Engineer: The target is a response regulatory domain-containing protein from unclassified Gemmatimonadota. Its site mixes charged side chains, hydrophobic patches and exposed backbone. How does a nanobody satisfy all three?

The target sequence is MGKRVLLVTADLLFRSKLAAVVAAAGGEVTRDEATCDLAVLELPGPAADRVGELVRRRVPVLAFGSHVRPEALRAAREAGATAVPNSQVETRLRELLNG

The starting nanobody, numbered sequentially rather than by an antibody scheme, is QVQLVETGGGLVQAGGSLRLSCATSGFTFRPALMGWYRQAPGKERELVASITLFGSTLYADSVKGRFTISRDNAKNTISLEMNSLKPDDTAVYYCNIRLLRGSDRDNWGQGTQVTVSS

Predicted complex (target, then binder):
């Protein structure tokens, strides 16, 4: 049974690579925040303010962003997300989906 | 079958400490989210602490600085170290895991009683 992954990123390369990871794990990418099982969010960006709501709904959140802007990563962690530098997001997503 | 078994509850005097443990099993992939919840008589079940697969934690304001959640992936256990206990911490404590795969995403333990006397 595949999982629905909300993927929010403005970077076309990240979107392509992360969508491929989701597909390889038997999941599907969705734009529907209300029904997602996992959220993968680029920081900074439009979904950053949604981390708290997703965590309250018990949706795991993997946030990623530039290591030279650590405040966004820190804020996401304080809201209950896993937050990692850009270079780690593909590996961490693979680990989440495959255990 | 996913199974969660809590241990470590009991009666303790205010200011004391307890360590809760939850043995988890029956899943193929490690849980993305694990946590401890509690329910006092006449109140709704509330989050106490949660921990992600990669170690990020979230605590209820009422327990910050006093409680510590941890997970041991080698033993498939999740623990809650509770220090400086107060009578208001009296509740049944439940272990929870949330899976990304499978039909039943939330799994709950049977609960363990923690009673803090003055």
């Amino acid at each position: 049974m595949g999982k629905r992954v909300l993927l929010v990123t403005a970077d076309l390369l990240f979107r392509s690579k992360l969508a491929a990871v989701v597909a390889a794990a038997g999941g599907e990418v969705t734009r529907d925040e209300a029904t997602c099982d996992l959220a993968v969010l680029e920081l900074p960006g439009p979904a950053a303010d949604r981390v708290g709501e997703l965590v309250r709904r018990r949706v795991p959140v993997l946030a990623f962003g530039s290591h030279v802007r650590p405040e966004a990563l820190r804020a996401a962690r304080e809201a209950g997300a896993t937050a990692v530098p850009n270079s780690q997001v593909e590996t961490r997503l693979r680990e989440l989906l495959n255990g | 079958q996913v199974q969660l078994v809590e241990t470590g509850g009991g009666l303790v005097q205010a200011g004391g400490s307890l360590r809760l443990s939850c043995a988890t099993s029956g899943f193929t992939f490690r849980p993305a989210l694990m946590g401890w919840y509690r329910q006092a008589p006449g109140k709704e079940r509330e989050l106490v602490a949660s921990i992600t697969l990669f170690g990020s934690t979230l605590y209820a304001d009422s327990v910050k600085g006093r409680f510590t959640i941890s997970r041991d992936n080698a033993k498939n256990t999740i623990s809650l170290e509770m220090n400086s206990l107060k009578p208001d911490d009296t509740a049944v404590y439940y272990c929870n895991i949330r899976l990304l795969r499978g039909s039943d995403r939330d799994n709950w333990g049977q609960g363990t009683q923690v009673t803090v006397s003055s």

Analyst: We can compare each mutant with the working design, the best so far. All structures and binding effects here are computed predictions, not measurements.

Engineer: Binder F29 in CDR1 rests on target N98, and binder F54 in CDR2 on target T82, R92, E95 and L96. Would you expect F29T with F54K to help?

Analyst: No, they should hinder engagement severely. No reliable pose emerges. Losing aromatic packing may be responsible, though neither mutation is isolated.

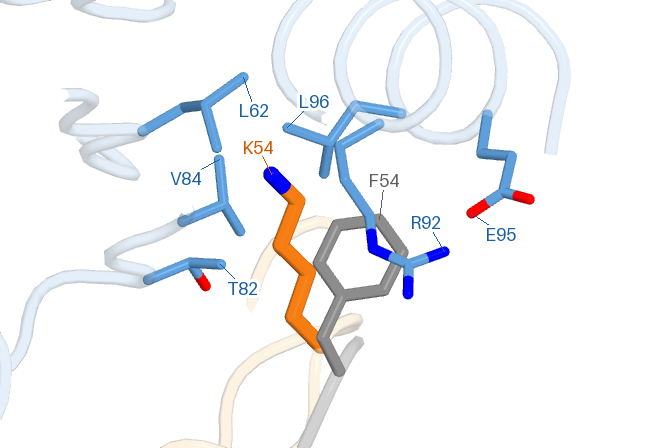
F54K overlaid on the earlier pose near target T82, R92, E95 and L96, with the old side chain gray, the new one orange and target residues blue. Dashes in these pictures mark polar contacts in a single prediction; the description keeps to bonds found in a majority of the models.

Engineer: Binder T52 in CDR2 hydrogen-bonds to target T82. Describe the change in predicted affinity from T52A.

Analyst: It falls, and the pose becomes uncertain. Alanine lacks the hydroxyl, which this version of the interface may depend on.

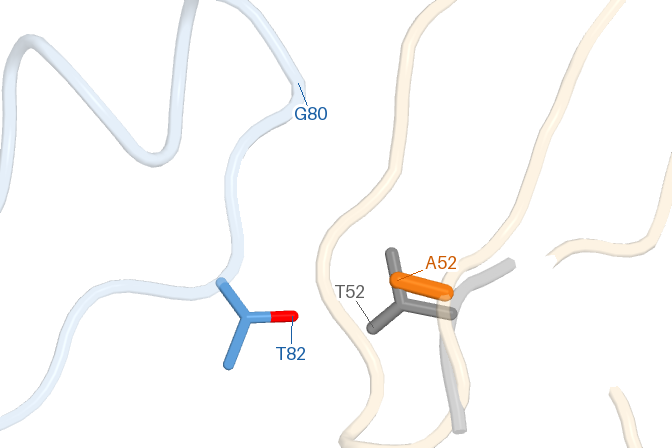
T52A beside target G80 and T82.

Engineer: Binder S103 in CDR3 has no lasting target contact. Which direction does binding move with S103E?

Analyst: It stays about flat in the prediction. Glutamate finds no steady partner either, so its charge probably goes unused.

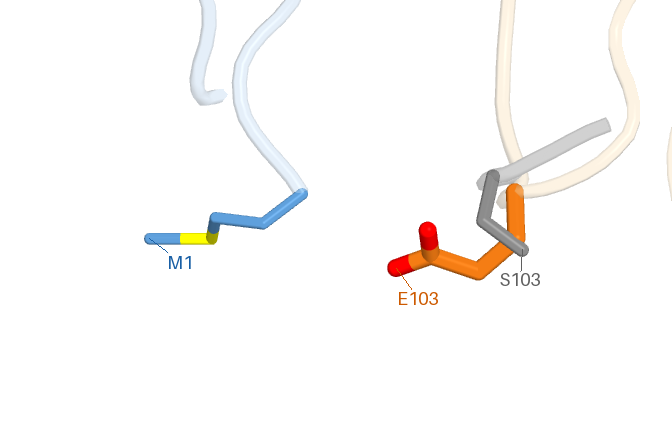
S103E with target M1.

Engineer: Binder A32 in CDR1 sits against target P60. What happens with A32F?

Analyst: Predicted binding decreases sharply, with no dependable pose. A phenyl ring probably cannot fit where a methyl group sits.

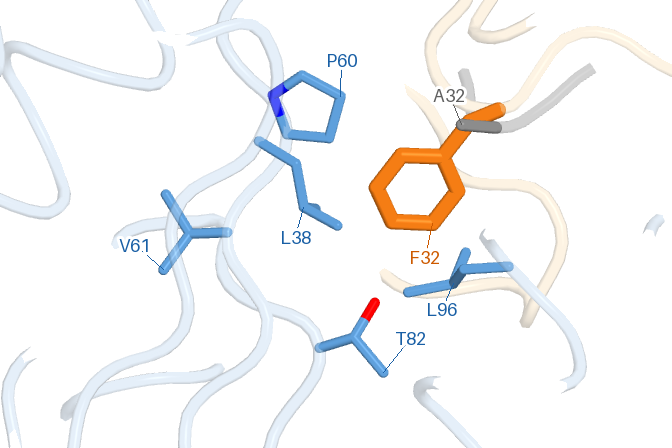
A32F among target L38, P60, V61, T82 and L96.

Engineer: In CDR3, binder N96 hydrogen-bonds to target R58, while binder D104 has no steady contact. Would you expect N96D with D104G to help?

Analyst: Yes, they should help greatly, and both enter the working design. Binder D96 forms a salt bridge with target R58, while G104 stays unengaged. Binder L47 gains packing on target R56, and binder L58 on target V55 and A79, although binder F29 leaves target N98 and binder R98 loses a backbone hydrogen bond. Charge pairing is a plausible cause, but the glycine may contribute.

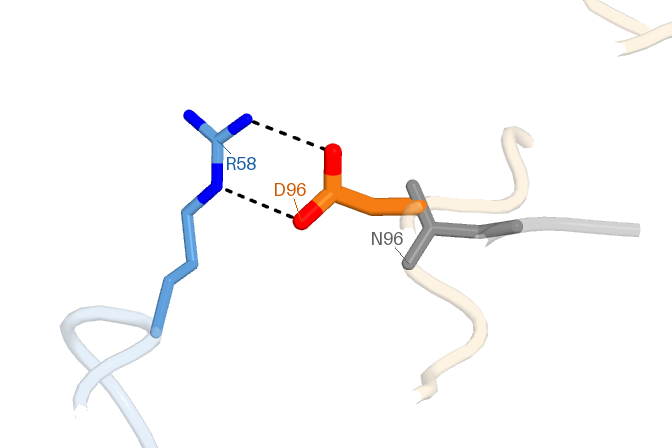
N96D beside target R58.

Engineer: Binder F54 still lies against target T82, R92, E95 and L96. Describe the predicted effect of F54Y.

Analyst: Predicted affinity holds roughly steady, so we keep phenylalanine. Tyrosine still packs on target T82 and R92 and hydrogen-bonds to E95. Binder S56 gains contact with target R77, but binder positions 53 and 54 both lose packing on target L96. The gains and losses seem to cancel.

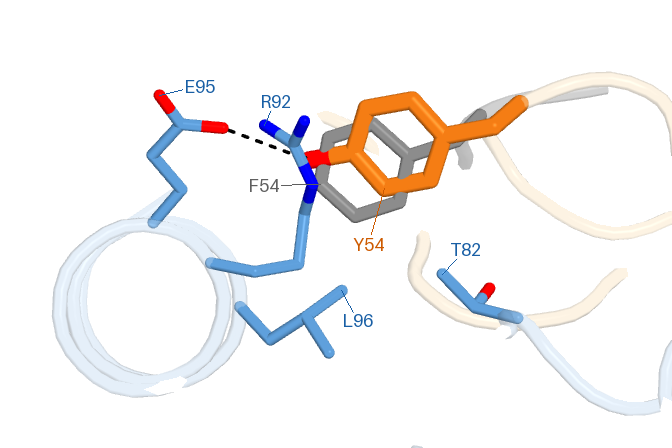
F54Y with target T82, R92, E95 and L96.

Engineer: In CDR3, binder R98 lies against target R58 despite their like charges, and binder G102 grazes target K3. Which way does binding move with R98P and G102E?

Analyst: Steeply downward in the model, which finds no convincing pose. Adding proline and removing glycine both restrict the backbone, so either could distort the loop.

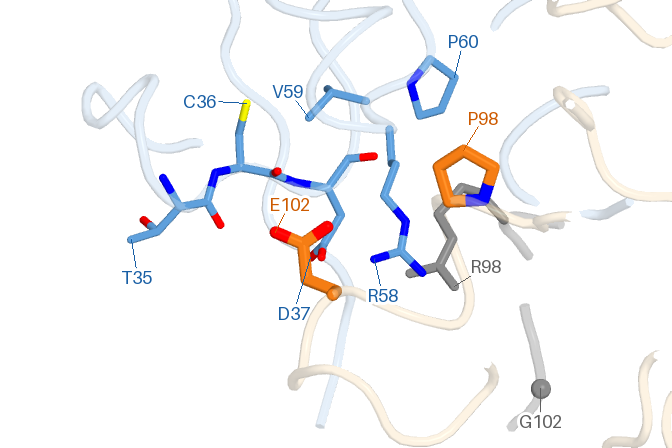
R98P and G102E overlaid on the earlier pose near target D37, R58 and P60.

Engineer: Binder T52 still hydrogen-bonds to target T82. What happens with T52A in the current working design?

Analyst: Predicted binding increases, and the mutation is kept. Alanine only brushes target G80 and T82, while binder F29 gains packing on target G99. Perhaps N96D and D104G anchor the binder enough to make the hydroxyl dispensable, though the contacts don't fully explain the reversal. One mutation can have opposite effects in different backgrounds.

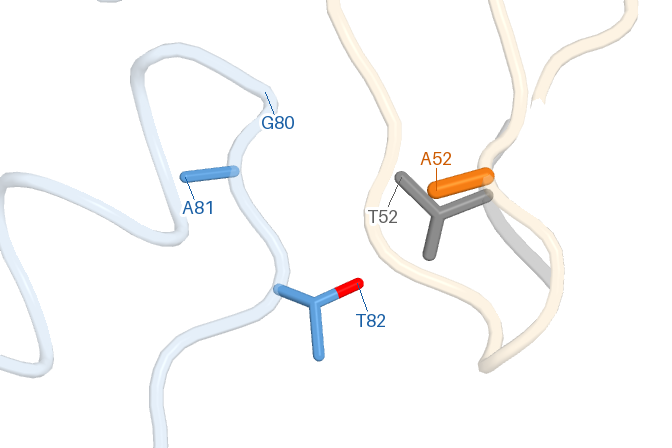
T52A with target G80, A81 and T82.

Engineer: Binder L58 in CDR2 contacts target V55 and A79, and binder I97 in CDR3 skims target R58. Would you expect L58Y with I97V to help?

Analyst: No, they should hinder engagement badly. Tyrosine keeps those contacts and adds target G80, while valine loses touch. Binder L47 gains target V55, but binder F29 leaves target G99 and binder R98 loses a salt bridge to target D37. The larger ring may shift the binder, though I97V could share the blame.

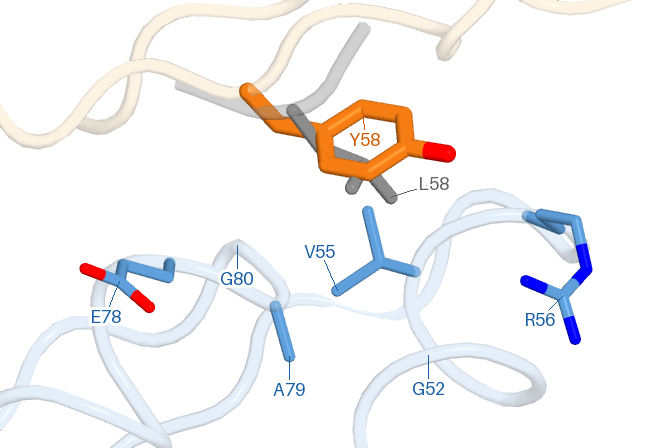
L58Y near target V55, A79 and G80.

Engineer: Binder L99 in CDR3 only just reaches target K3. Describe the predicted effect of L99W.

Analyst: Predicted affinity falls a long way. Tryptophan makes no steady contact, binder L100 trades target P60 for L97, and binder F29 leaves target G99. The leucine may help position the loop.

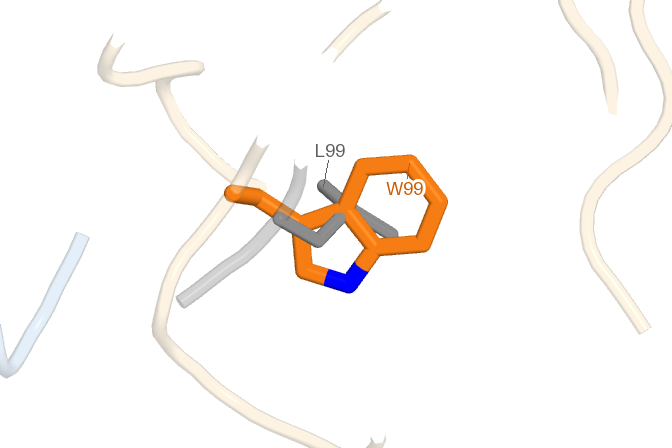
L99W, with no target residue close enough to draw.

Engineer: Binder R98 salt-bridges to target D37, packs on target R58 and hydrogen-bonds to its backbone. Binder R101, also in CDR3, packs on target N98 and bonds to its backbone. Which direction does binding move with R98N and R101L?

Analyst: Far downward in the prediction, without a trustworthy pose. Asparagine cannot form a salt bridge and leucine's side chain cannot donate a hydrogen bond, so either loss could matter.

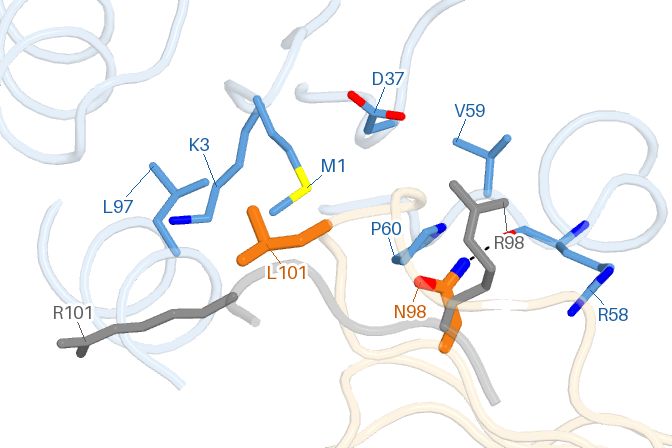
R98N and R101L with target residues including K3, D37, R58 and P60.

Engineer: In CDR1, binder F29 rests on target G99, and binder L33 on target V55, R58 and P60. What happens with F29Y and L33F?

Analyst: Predicted binding decreases greatly. Tyrosine only grazes target N98 and G99, phenylalanine retains just V55, and binder L100 loses target P60. The rigid ring at 33 may fit poorly, but its effect isn't separated from F29Y.

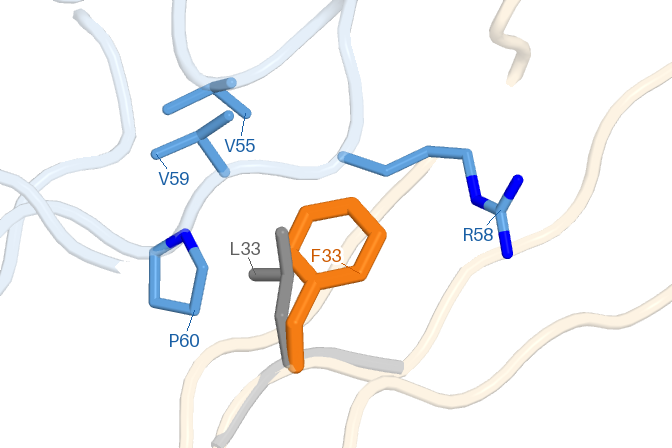
L33F with target V55, R58, V59 and P60.

Engineer: In CDR2, binder S56 hydrogen-bonds to the backbone of target A81, and binder L58 contacts target V55 and A79. Would you expect S56L with L58W to help?

Analyst: No, they should hinder engagement strongly. The model settles on no clear pose. Both add bulk, so crowding is a likely cause.

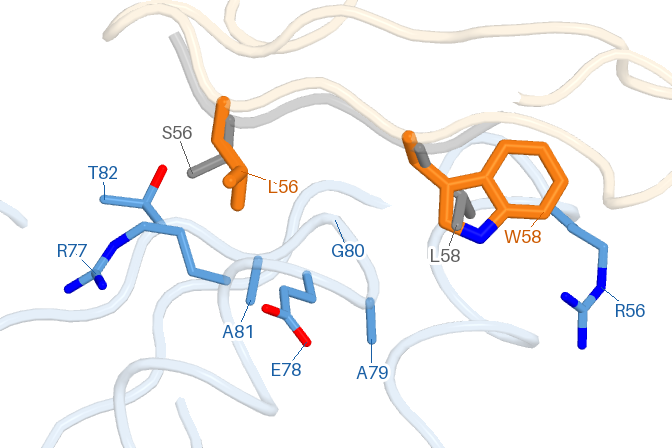
S56L and L58W overlaid on the earlier pose near target R56 and R77 through T82.

Engineer: Binder L58 keeps those contacts, and binder L99 still grazes target K3. Describe the predicted effect of L58F with L99I.

Analyst: Predicted affinity falls sharply. Phenylalanine retains only target A79, and isoleucine has no stable contact. Binder R98 loses its bonds to target D37 and R58, and binder R30 stops packing on target G99. Either change in shape could unseat the loops.

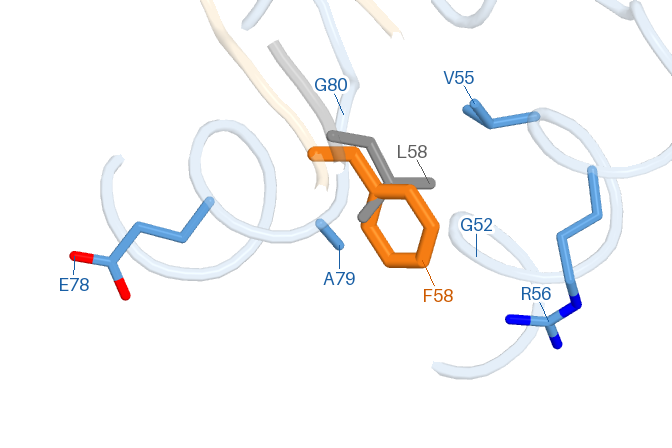
L58F near target V55, R56 and A79.

Engineer: Starting again from binder L99 and its faint contact with target K3, which way does binding move with L99R?

Analyst: Far downward, the model predicts. Arginine merely brushes target K3 and G99. Binder L58 and L100 gain some packing, but binder R101 loses its bond to target N98 and binder R30 its packing on target G99. As with tryptophan, neighboring contacts change, suggesting that leucine supports the loop's shape.

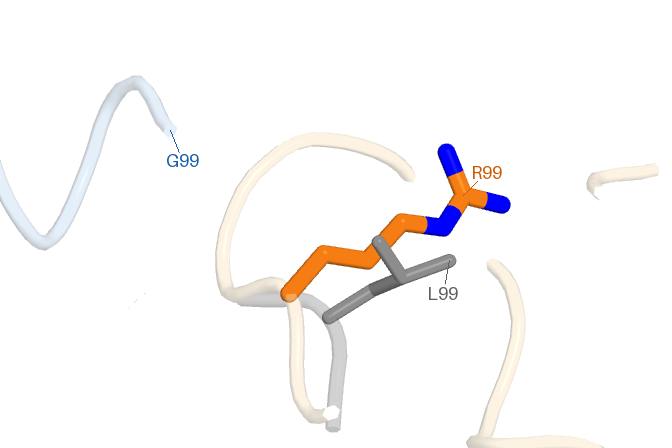
L99R near target G99.

Engineer: Binder S56 still bonds to the backbone of target A81. What happens with S56G?

Analyst: Predicted binding increases, so the mutation is kept. Glycine barely meets the target, and binder W108 loses contact with target R58. However, binder G55 now hydrogen-bonds through its backbone to target T82, and binder T57 makes backbone-to-backbone bonds with target R77 and G80. Removing the side chain probably lets CDR2 settle closer.

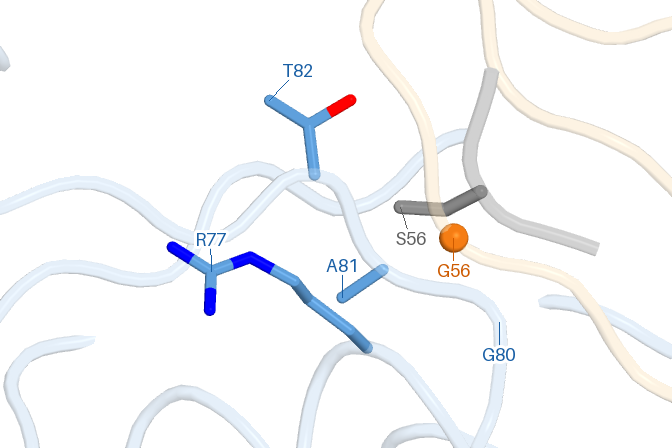
S56G with target R77, G80, A81 and T82.

Engineer: Which design is best overall?

Analyst: The one carrying T52A, S56G, N96D and D104G. Its interface is modelled with confidence, and it is predicted to bind far better than the start.

Its sequence is QVQLVETGGGLVQAGGSLRLSCATSGFTFRPALMGWYRQAPGKERELVASIALFGGTLYADSVKGRFTISRDNAKNTISLEMNSLKPDDTAVYYCDIRLLRGSGRDNWGQGTQVTVSS

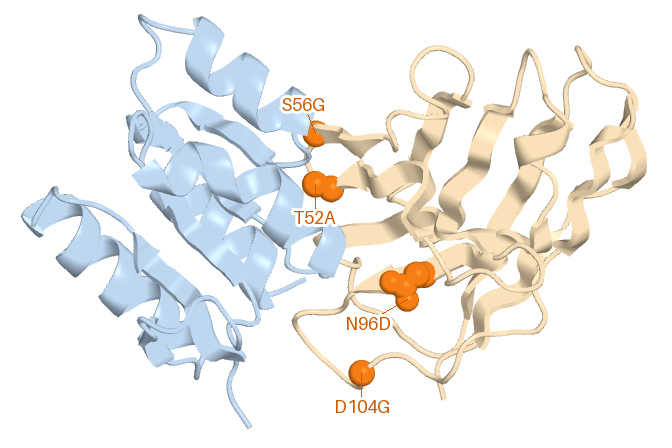
The final complex, with the target pale blue, the binder pale orange and side chains that differ from the start as orange spheres.

Engineer: What does this target want from a binder?

Analyst: The predictions favor charge pairing in CDR3: binder D96 against target R58, and binder R98 against target D37, with binder R101 reaching the backbone of target N98. Around these they favor compact hydrophobic side chains: binder A32, L33 and L100 on target P60, and binder L58 on target V55 and A79. Binder position 54 suits phenylalanine or tyrosine against target T82 and R92. Glycine at binder 56 appears to allow backbone bonding, and alanine at 52 is favored only once N96D and D104G are present.

The predictions argue against bulk at binder 32 and against replacing binder L99, despite its slight contact. They also disfavor aromatics at binder 33 and 58 and replacing the CDR3 arginines at 98 and 101, although that evidence comes only from paired mutations.